# Fitting a nanobody to an acidic, partly oily surface

How can a binder cover nonpolar side chains when they lie among carboxylates that are costly to strip of water? That is the problem posed by this largely helical site on ADP-ribosylation factor-like protein 2-binding protein from Nematocera.

Target sequence: MDFEENLIKRQNSTEYFDTVIGHIEDIVIGEEFQTLVNQFMDCYYLVFEPGEENKIAYTEIYQKYQFLVETFIVESLNDRMRNMFDMERFARELENRRSAQLDGEIFELLYTLTDFLTFKEMLLDYKSFKEGAYDELSKDFSVTGLQKQP

Starting nanobody: EVQLVESGGGLVQAGGSLRLFCAASGFTFQFRTIAWLRQAPGKRREWVATISPDEDTDYADSVKDRFTISRDNAKNTVSLQMNSLKPEDTAIYFCARPPFLPLGLDRELFPYWGQGTQVTVSS

The predicted pose of the binder on its target:
Amino acid sequence: MDFEENLIKRQNSTEYFDTVIGHIEDIVIGEEFQTLVNQFMDCYYLVFEPGEENKIAYTEIYQKYQFLVETFIVESLNDRMRNMFDMERFARELENRRSAQLDGEIFELLYTLTDFLTFKEMLLDYKSFKEGAYDELSKDFSVTGLQKQP
Amino acid sequence: EVQLVESGGGLVQAGGSLRLFCAASGFTFQFRTIAWLRQAPGKRREWVATISPDEDTDYADSVKDRFTISRDNAKNTVSLQMNSLKPEDTAIYFCARPPFLPLGLDRELFPYWGQGTQVTVSS
């Protein structure tokens, strides 16, 4: 493989990765995706407990999460990319890259698909919210501090 | 158990500098966004700065260009370098972990924060 062919393949790889990430950003900020994840958490948040013990049920629930979210994202990506999306290619390119141009909050979400402890933290954060842990905090917090307005 | 422990606060003259540190444990620090908040006497708690897992940073307008947030994932620490300090920066500073984006939670809610470290800027 000569030098010019390597450069072209690297350029195509960068273009592909950035395209996929852009579509993922659009998908995960959408109401359909957020509803999907919130409904999943509504079904399972009570099962999760803080602590170091990771029950067998957690693994089964995590596999359901991965399947549900990956299926939704893949179907949405295939629709947007005319069936040109390749999950194995994207996963390899993700391992080899940092994205300086993307919102770090999106990567937080993507880490829930690849790291079980991060997924468990998401469920426990949701559980805290559902159990009313946030109510007193919101009364003391300044809205202008985050500057994330509609 | 999630723990966030702030340090580095103290008394400093206006125009001076101070560096705060936050030691984190009990969660996947390298994959989570961390924030600095502050609360001045008699005022509501306000956001100061955030740093994402990929080191993307954001700042409140009142501290922009004077404060710098950074992280060290190997040590599970976040720091806040504060330059050109003003008496208005006098507050208790808290390190906090915001909730995940897709949770239907207000990202302005911070269920996990430390005990805080006092910063006092004298005129």
């Amino acid at each position: 493989m000569d030098f010019e062919e390597n450069l072209i393949k690297r350029q195509n790889s960068t273009e592909y990765f950035d395209t996929v990430i852009g579509h993922i950003e659009d998908i995960v900020i959408g109401e359909e995706f957020q509803t999907l994840v919130n409904q999943f958490m509504d079904c399972y948040y009570l099962v999760f407990e803080p602590g170091e013990e990771n029950k067998i049920a957690y693994t089964e629930i995590y596999q359901k999460y991965q399947f549900l979210v990956e299926t939704f994202i893949v179907e949405s990506l295939n629709d947007r990319m005319r069936n040109m999306f390749d999950m194995e290619r994207f996963a390899r390119e993700l391992e080899n890259r940092r994205s300086a141009q993307l919102d770090g909050e999106i990567f937080e979400l993507l880490y829930t698909l690849t790291d079980f402890l991060t997924f468990k933290e998401m469920l426990l954060d949701y559980k805290s919210f559902k159990e009313g842990a946030y109510d007193e905090l919101s009364k003391d917090f300044s809205v202008t501090g985050l500057q994330k307005q509609p | 158990e999630v723990q966030l422990v702030e340090s580095g606060g103290g008394l400093v003259q206006a125009g001076g500098s101070l560096r705060l540190f936050c030691a984190a444990s009990g969660f996947t620090f390298q994959f989570r966004t961390i924030a600095w908040l502050r609360q001045a006497p008699g005022k509501r708690r306000e956001w100061v700065a955030t740093i994402s897992p990929d080191e993307d940073t954001d700042y409140a307008d009142s501290v922009k260009d004077r404060f710098t947030i950074s992280r060290d994932n190997a040590k599970n620490t976040v720091s806040l370098q504060m330059n050109s300090l003003k008496p208005e920066d006098t507050a208790i500073y808290f390190c906090a972990r915001p909730p995940f984006l897709p949770l239907g939670l207000d990202r302005e809610l911070f269920p996990y924060w430390g005990q805080g470290t006092q910063v006092t800027v004298s005129s």

Every structure and outcome here reflects a computer model's view of the interface, not an experiment. Residues are numbered sequentially along each chain, without an antibody scheme. Mutations are always in the binder, and each step modifies the best design so far, called the parent.

## The flanks of CDR3

Step 1 combines Arg107His, Glu108Phe and Pro111Trp in CDR3, the third binding loop. Binder Arg107 forms a salt bridge with target Glu105, binder Glu108 rests against target Phe141 and Val143, and Pro111 meets target Tyr134. The predicted verdict is a large loss. The variant cannot be placed reliably, so its contacts are unknown; losing a charge pair while adding two bulky rings may be responsible.

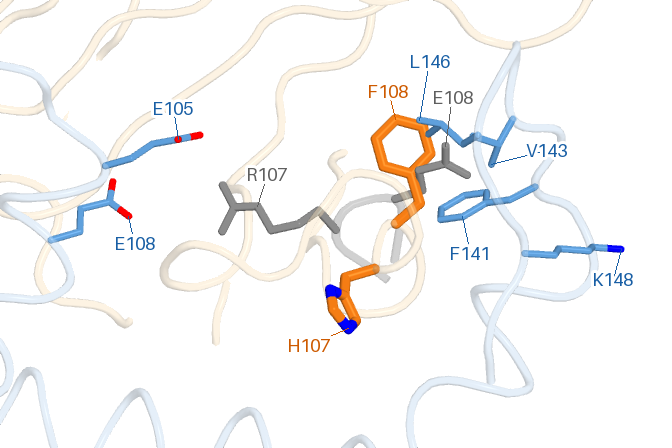
Arg107His and Glu108Phe near target Glu105, Phe141 and Val143, with old side chains gray, new ones orange and target residues blue. These views use one predicted model apiece and draw its polar contacts as dashes; some don't hold up in repeat predictions, and the text doesn't count them.

Step 2 pairs Glu108Ile, at that same contact with target Phe141 and Val143, with Tyr112Asn, where the tyrosine only grazes target Asp125 and Ser128. Once these are introduced, the nanobody becomes a weaker binder in the prediction. Its placement is uncertain, and the old contacts do not reveal which mutation matters.

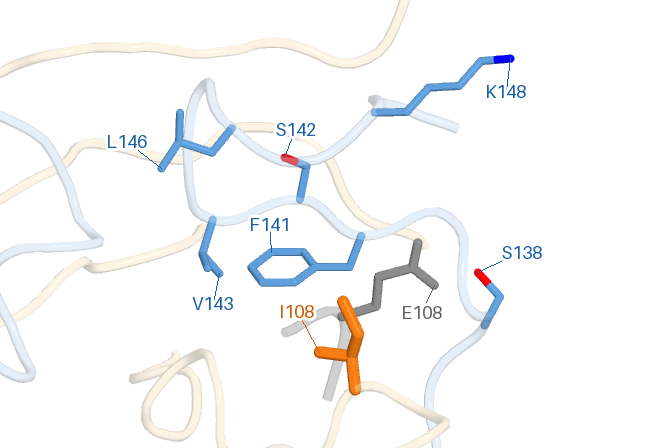
Glu108Ile beside target Phe141, Ser142 and Val143.

Step 3 makes Ser52Lys in CDR2, with Leu101Gly and Gly104Leu in CDR3. All three original residues touch lightly: Ser52 at target Gly104, Leu101 at target Glu105 and Ile106, and binder Gly104 at target Asn38. The variant is predicted to perform worse than the parent. No dependable pose emerges, perhaps because relocating a glycine changes where the loop can bend.

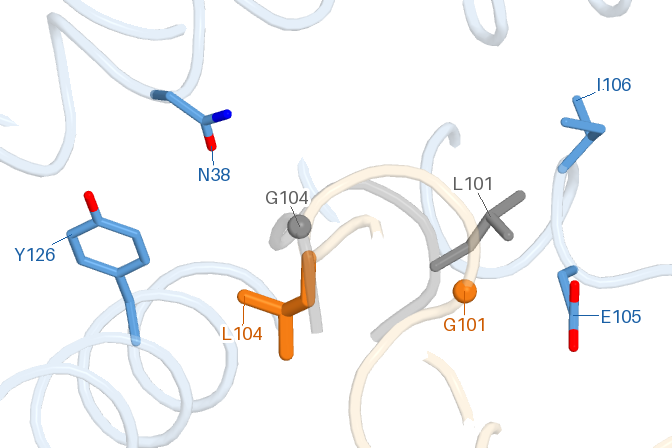
Leu101Gly and Gly104Leu with target Asn38, Glu105 and Ile106.

## CDR3 against the helices

Step 4 alters the binder by Leu103Asp and Arg107Lys. Leu103 nestles against target Met41, Met122 and Tyr126, while Arg107 pairs with target Glu105. The modelled grip loosens, leaving no trustworthy pose. Since lysine preserves the positive charge, the likelier culprit is a carboxylate in nonpolar surroundings.

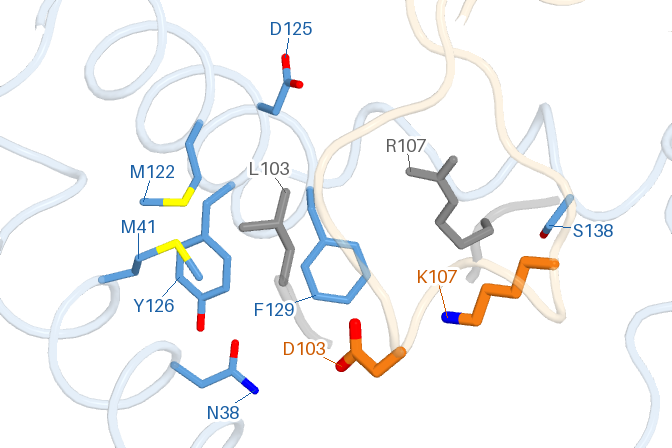
Leu103Asp and Arg107Lys laid onto the parent's pose, with target Met41, Met122 and Tyr126.

Step 5 introduces Arg32Ser in CDR1 and Phe100Leu in CDR3. Arg32 forms salt bridges with target Glu108, Glu121 and Asp125; Phe100 lies against target Glu108, Thr112, Thr118, Glu121 and Met122. Predicted affinity decreases sharply, and the binding geometry is unresolved. Serine cannot balance the acids and leucine lacks the ring's broad face, so either could explain the loss.

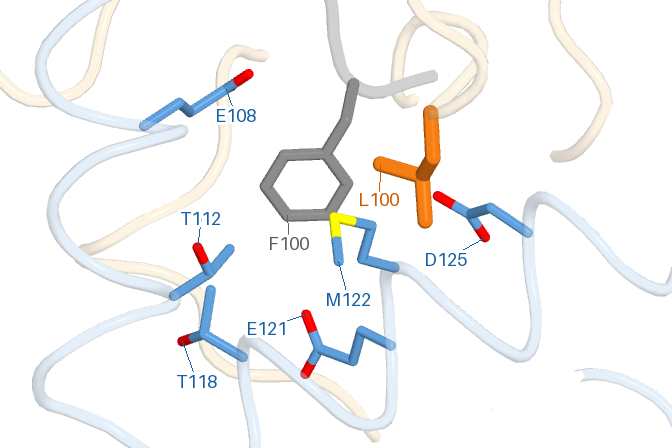
Phe100Leu on the parent's pose, among target Thr112, Thr118 and Met122.

Step 6 brings Asp56Ser in CDR2 together with Pro99Tyr and Pro102Phe in CDR3. Asp56 skims target Leu102 and Gly104, Pro99 skims target Asp125 and Tyr134, and Pro102 sits against target Val37 and Leu109. The predicted interaction strengthens, and this variant becomes the parent.

Binder Phe102 now contacts target Glu105, Glu108, Leu109, Thr112 and Met122. Tyr99 lies against target Asp125 and Phe129, hydrogen bonding to target Ser128 and the Phe129 backbone, while Ser56 has no steady partner. The pose shifts, bringing binder Asp54 against target Phe107 and trading several other contacts. The rings plausibly fill space that the prolines leave open, though no mutation can be credited alone.

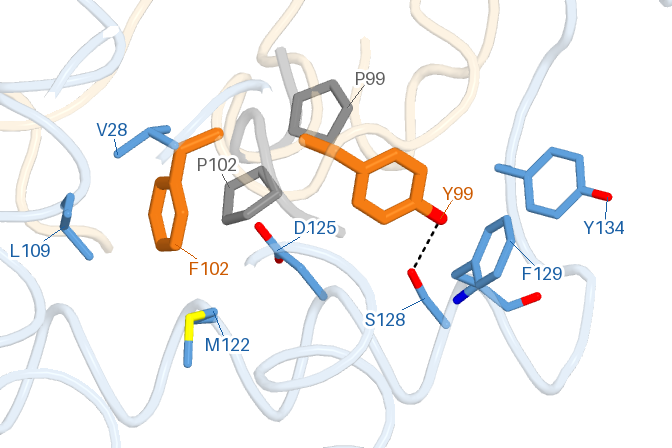
Pro102Phe and Pro99Tyr with target Leu109, Met122, Asp125, Ser128 and Phe129.

## CDR1 and CDR3 around the acidic patch

Step 7 tries Thr28Tyr, Pro98Gly and Phe100Lys. Thr28, in CDR1, touches target Leu117 and hydrogen bonds to target Thr118 and Glu121. Pro98 brushes target Asp125, and Phe100 covers target Glu108, Thr112, Thr118 and Met122. The computed verdict is a heavy loss, with no reliable placement. Lysine may be a poor substitute for a ring even near acids, although disrupting the threonine's hydrogen bonds could also account for the result.

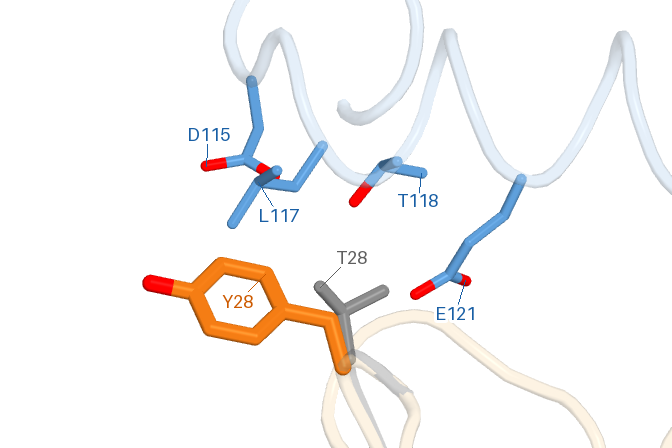
Thr28Tyr on the parent's pose, near target Leu117, Thr118 and Glu121.

Step 8 replaces phenylalanines through Phe27Lys, Phe31Leu and Phe100His. In CDR1, Phe27 just reaches target Glu121 and Phe31 leans on target Tyr111, Asp115 and Thr118; Phe100 occupies its site beside target Met122. The nanobody becomes a much weaker binder in the model. With no credible pose to inspect, lost aromatic packing is only a possible explanation.

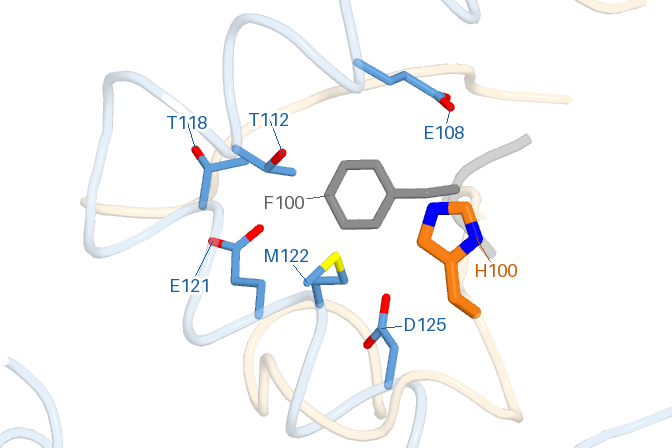
Phe100His on the parent's pose, with target Thr112, Thr118 and Met122.

Step 9 makes Tyr99Asp and Leu101Pro. Tyr99 engages target Asp125, Ser128 and Phe129. In this parent, Leu101 lies along target Glu105 and Glu108, with a backbone hydrogen bond to the latter. The variant is predicted to perform far worse, and its contacts are unresolved. Aspartate probably repels the nearby acid, while proline has no backbone NH to donate.

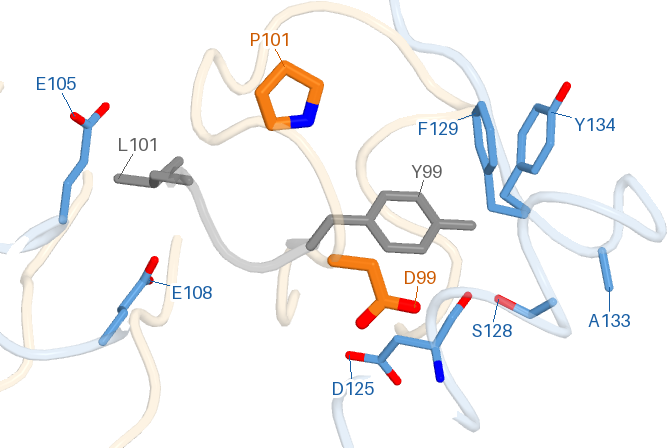
Tyr99Asp and Leu101Pro on the parent's pose, with target Glu108, Asp125 and Phe129.

Step 10 alters the binder by Arg32Gln and Gly104Ala. Arg32 pairs with target Glu121 and Asp125, whereas binder Gly104 hardly meets target Gln34. The modelled grip loosens greatly, without a settled pose. Glutamine can hydrogen bond but is neutral, which suggests that the charge matters; alanine might also restrict the loop.

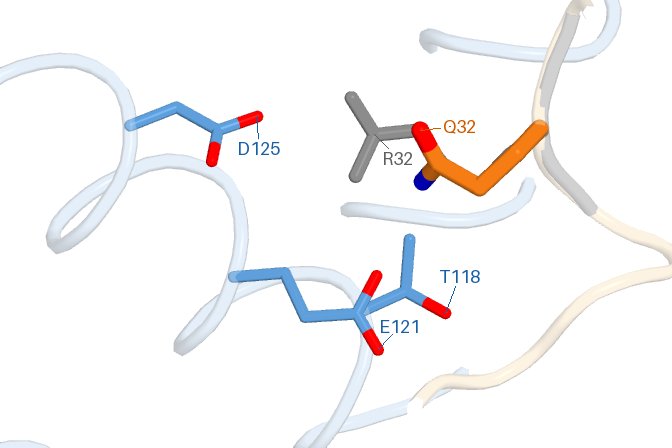
Arg32Gln on the parent's pose, beside target Thr118, Glu121 and Asp125.

Step 11 combines Phe100Tyr, Phe102Met and Leu103Tyr. All three original side chains converge on target Met122, with both rings also touching target Thr112 and the leucine reaching target Met41. Predicted affinity falls steeply relative to the parent, and no convincing arrangement appears. This cluster may have little tolerance for added hydroxyls or altered shapes.

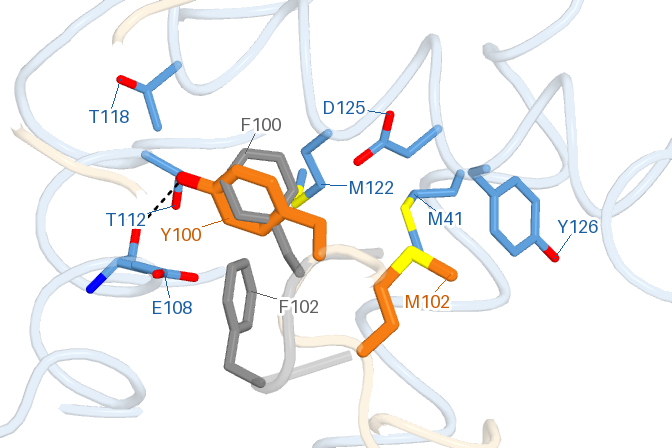
Phe100Tyr and Phe102Met among target Met41, Thr112, Thr118 and Met122.

## CDR2 and the surrounding loop contacts

Step 12 pairs Ser52Tyr with Phe100His. Ser52 makes glancing contact with target Gly104, while Phe100 presses on target Glu108, Thr112, Thr118 and Met122. The predicted interaction weakens greatly, and the pose is uncertain. Every variant replacing Phe100 has fared badly, casting suspicion on the smaller, more polar histidine.

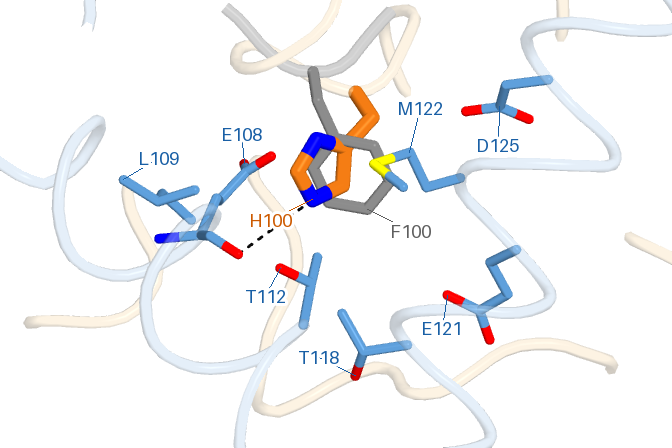
Phe100His with target Glu108, Thr112, Thr118 and Met122.

Step 13 introduces Phe27Gly and Phe110Trp. Phe27 grazes target Glu121; Phe110, late in CDR3, touches target Leu137 and shares a backbone hydrogen bond with target Asp135. The predicted verdict is a large loss, with no dependable structure. Phe27 may support CDR1 from within, or tryptophan may be too bulky, but the contacts do not settle this.

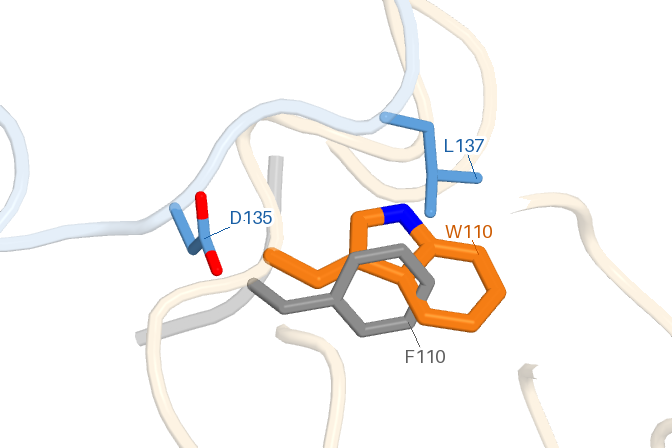
Phe110Trp on the parent's pose, near target Asp135 and Leu137.

Step 14 joins Phe31His with Ser52Tyr. Phe31 rests on target Tyr111, Asp115 and Thr118, and Ser52 skims target Gly104. The nanobody becomes a tighter binder in the prediction, and both mutations pass into the new parent.

His31 stays against target Tyr111 and Asp115 and hydrogen bonds to target Thr118, while Tyr52 settles onto target Gly104. As the pose shifts, binder Phe100 regains target Glu121, and the contacts lost include Tyr99's hydrogen bond to target Ser128. A polar ring may suit this polar edge, and tyrosine may cover backbone that glycine leaves exposed. Neither effect is isolated, but the presence of Tyr52 here points further toward Phe100His as the problem in step 12.

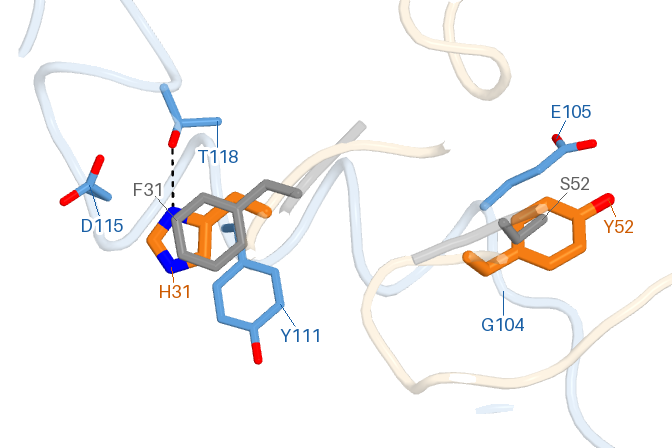
Phe31His and Ser52Tyr with target Gly104, Tyr111, Asp115 and Thr118.

Step 15 makes Phe27Asp and Leu101Ile. Phe27 lightly touches target Glu121, and Leu101 lies along target Glu105 and Glu108, keeping its backbone hydrogen bond. The variant is predicted to perform far worse than the parent and cannot be positioned with confidence. Aspartate may destabilize CDR1 or repel the neighbouring acid, and isoleucine's branch may crowd the backbone.

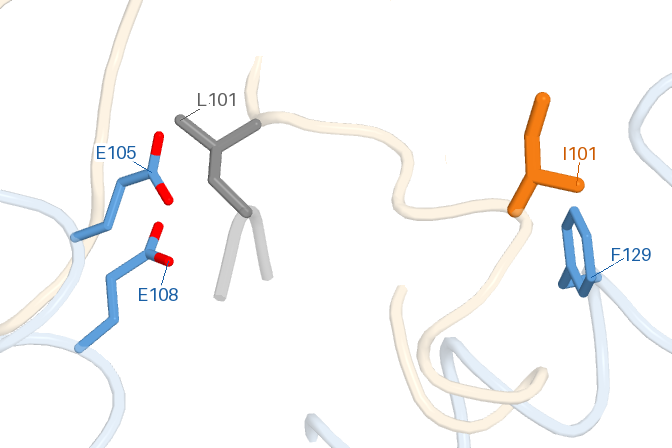
Leu101Ile on the parent's pose, with target Glu105, Glu108 and Phe129.

## The whole interface

The best design comes from step 14 and carries Phe31His, Ser52Tyr, Asp56Ser, Pro99Tyr and Pro102Phe. It is predicted to be far better than the start, with moderate confidence in its interface.

Final sequence: EVQLVESGGGLVQAGGSLRLFCAASGFTFQHRTIAWLRQAPGKRREWVATIYPDESTDYADSVKDRFTISRDNAKNTVSLQMNSLKPEDTAIYFCARPYFLFLGLDRELFPYWGQGTQVTVSS

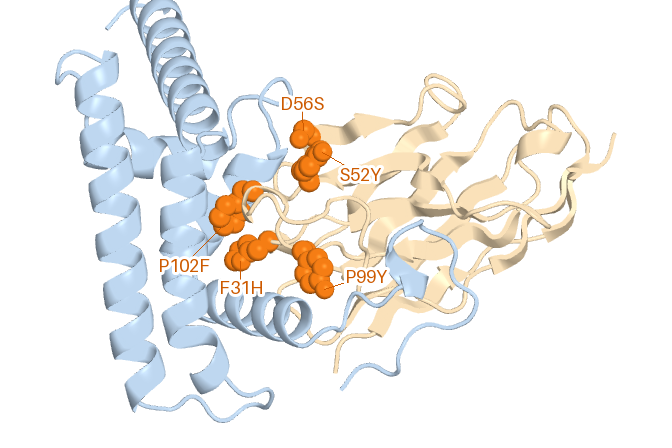
The final complex, with the target pale blue, the binder pale orange and side chains that differ from the start as orange spheres.

The predictions favor a nonpolar centre, with binder Phe100, Phe102 and Leu103 gathered around target Met122. Around it they favor positive partners for the acids: binder Arg32 for target Glu121 and Asp125, Arg97 for target Asp125, and Arg107 for target Glu105. Binder Thr28, His31 and the Leu101 backbone supply hydrogen bonds, while Tyr52 and Tyr99 lay rings over target Gly104 and Phe129, respectively.

Because mutations always arrive in groups, advice about any single position remains an inference. The predictions disfavor variants that replace binder Phe100, neutralize Arg32, put aspartate at 99 or 103, or exchange Leu101 for glycine, proline or isoleucine. They also favor keeping binder Phe27, which may help shape its loop despite making little contact with the target.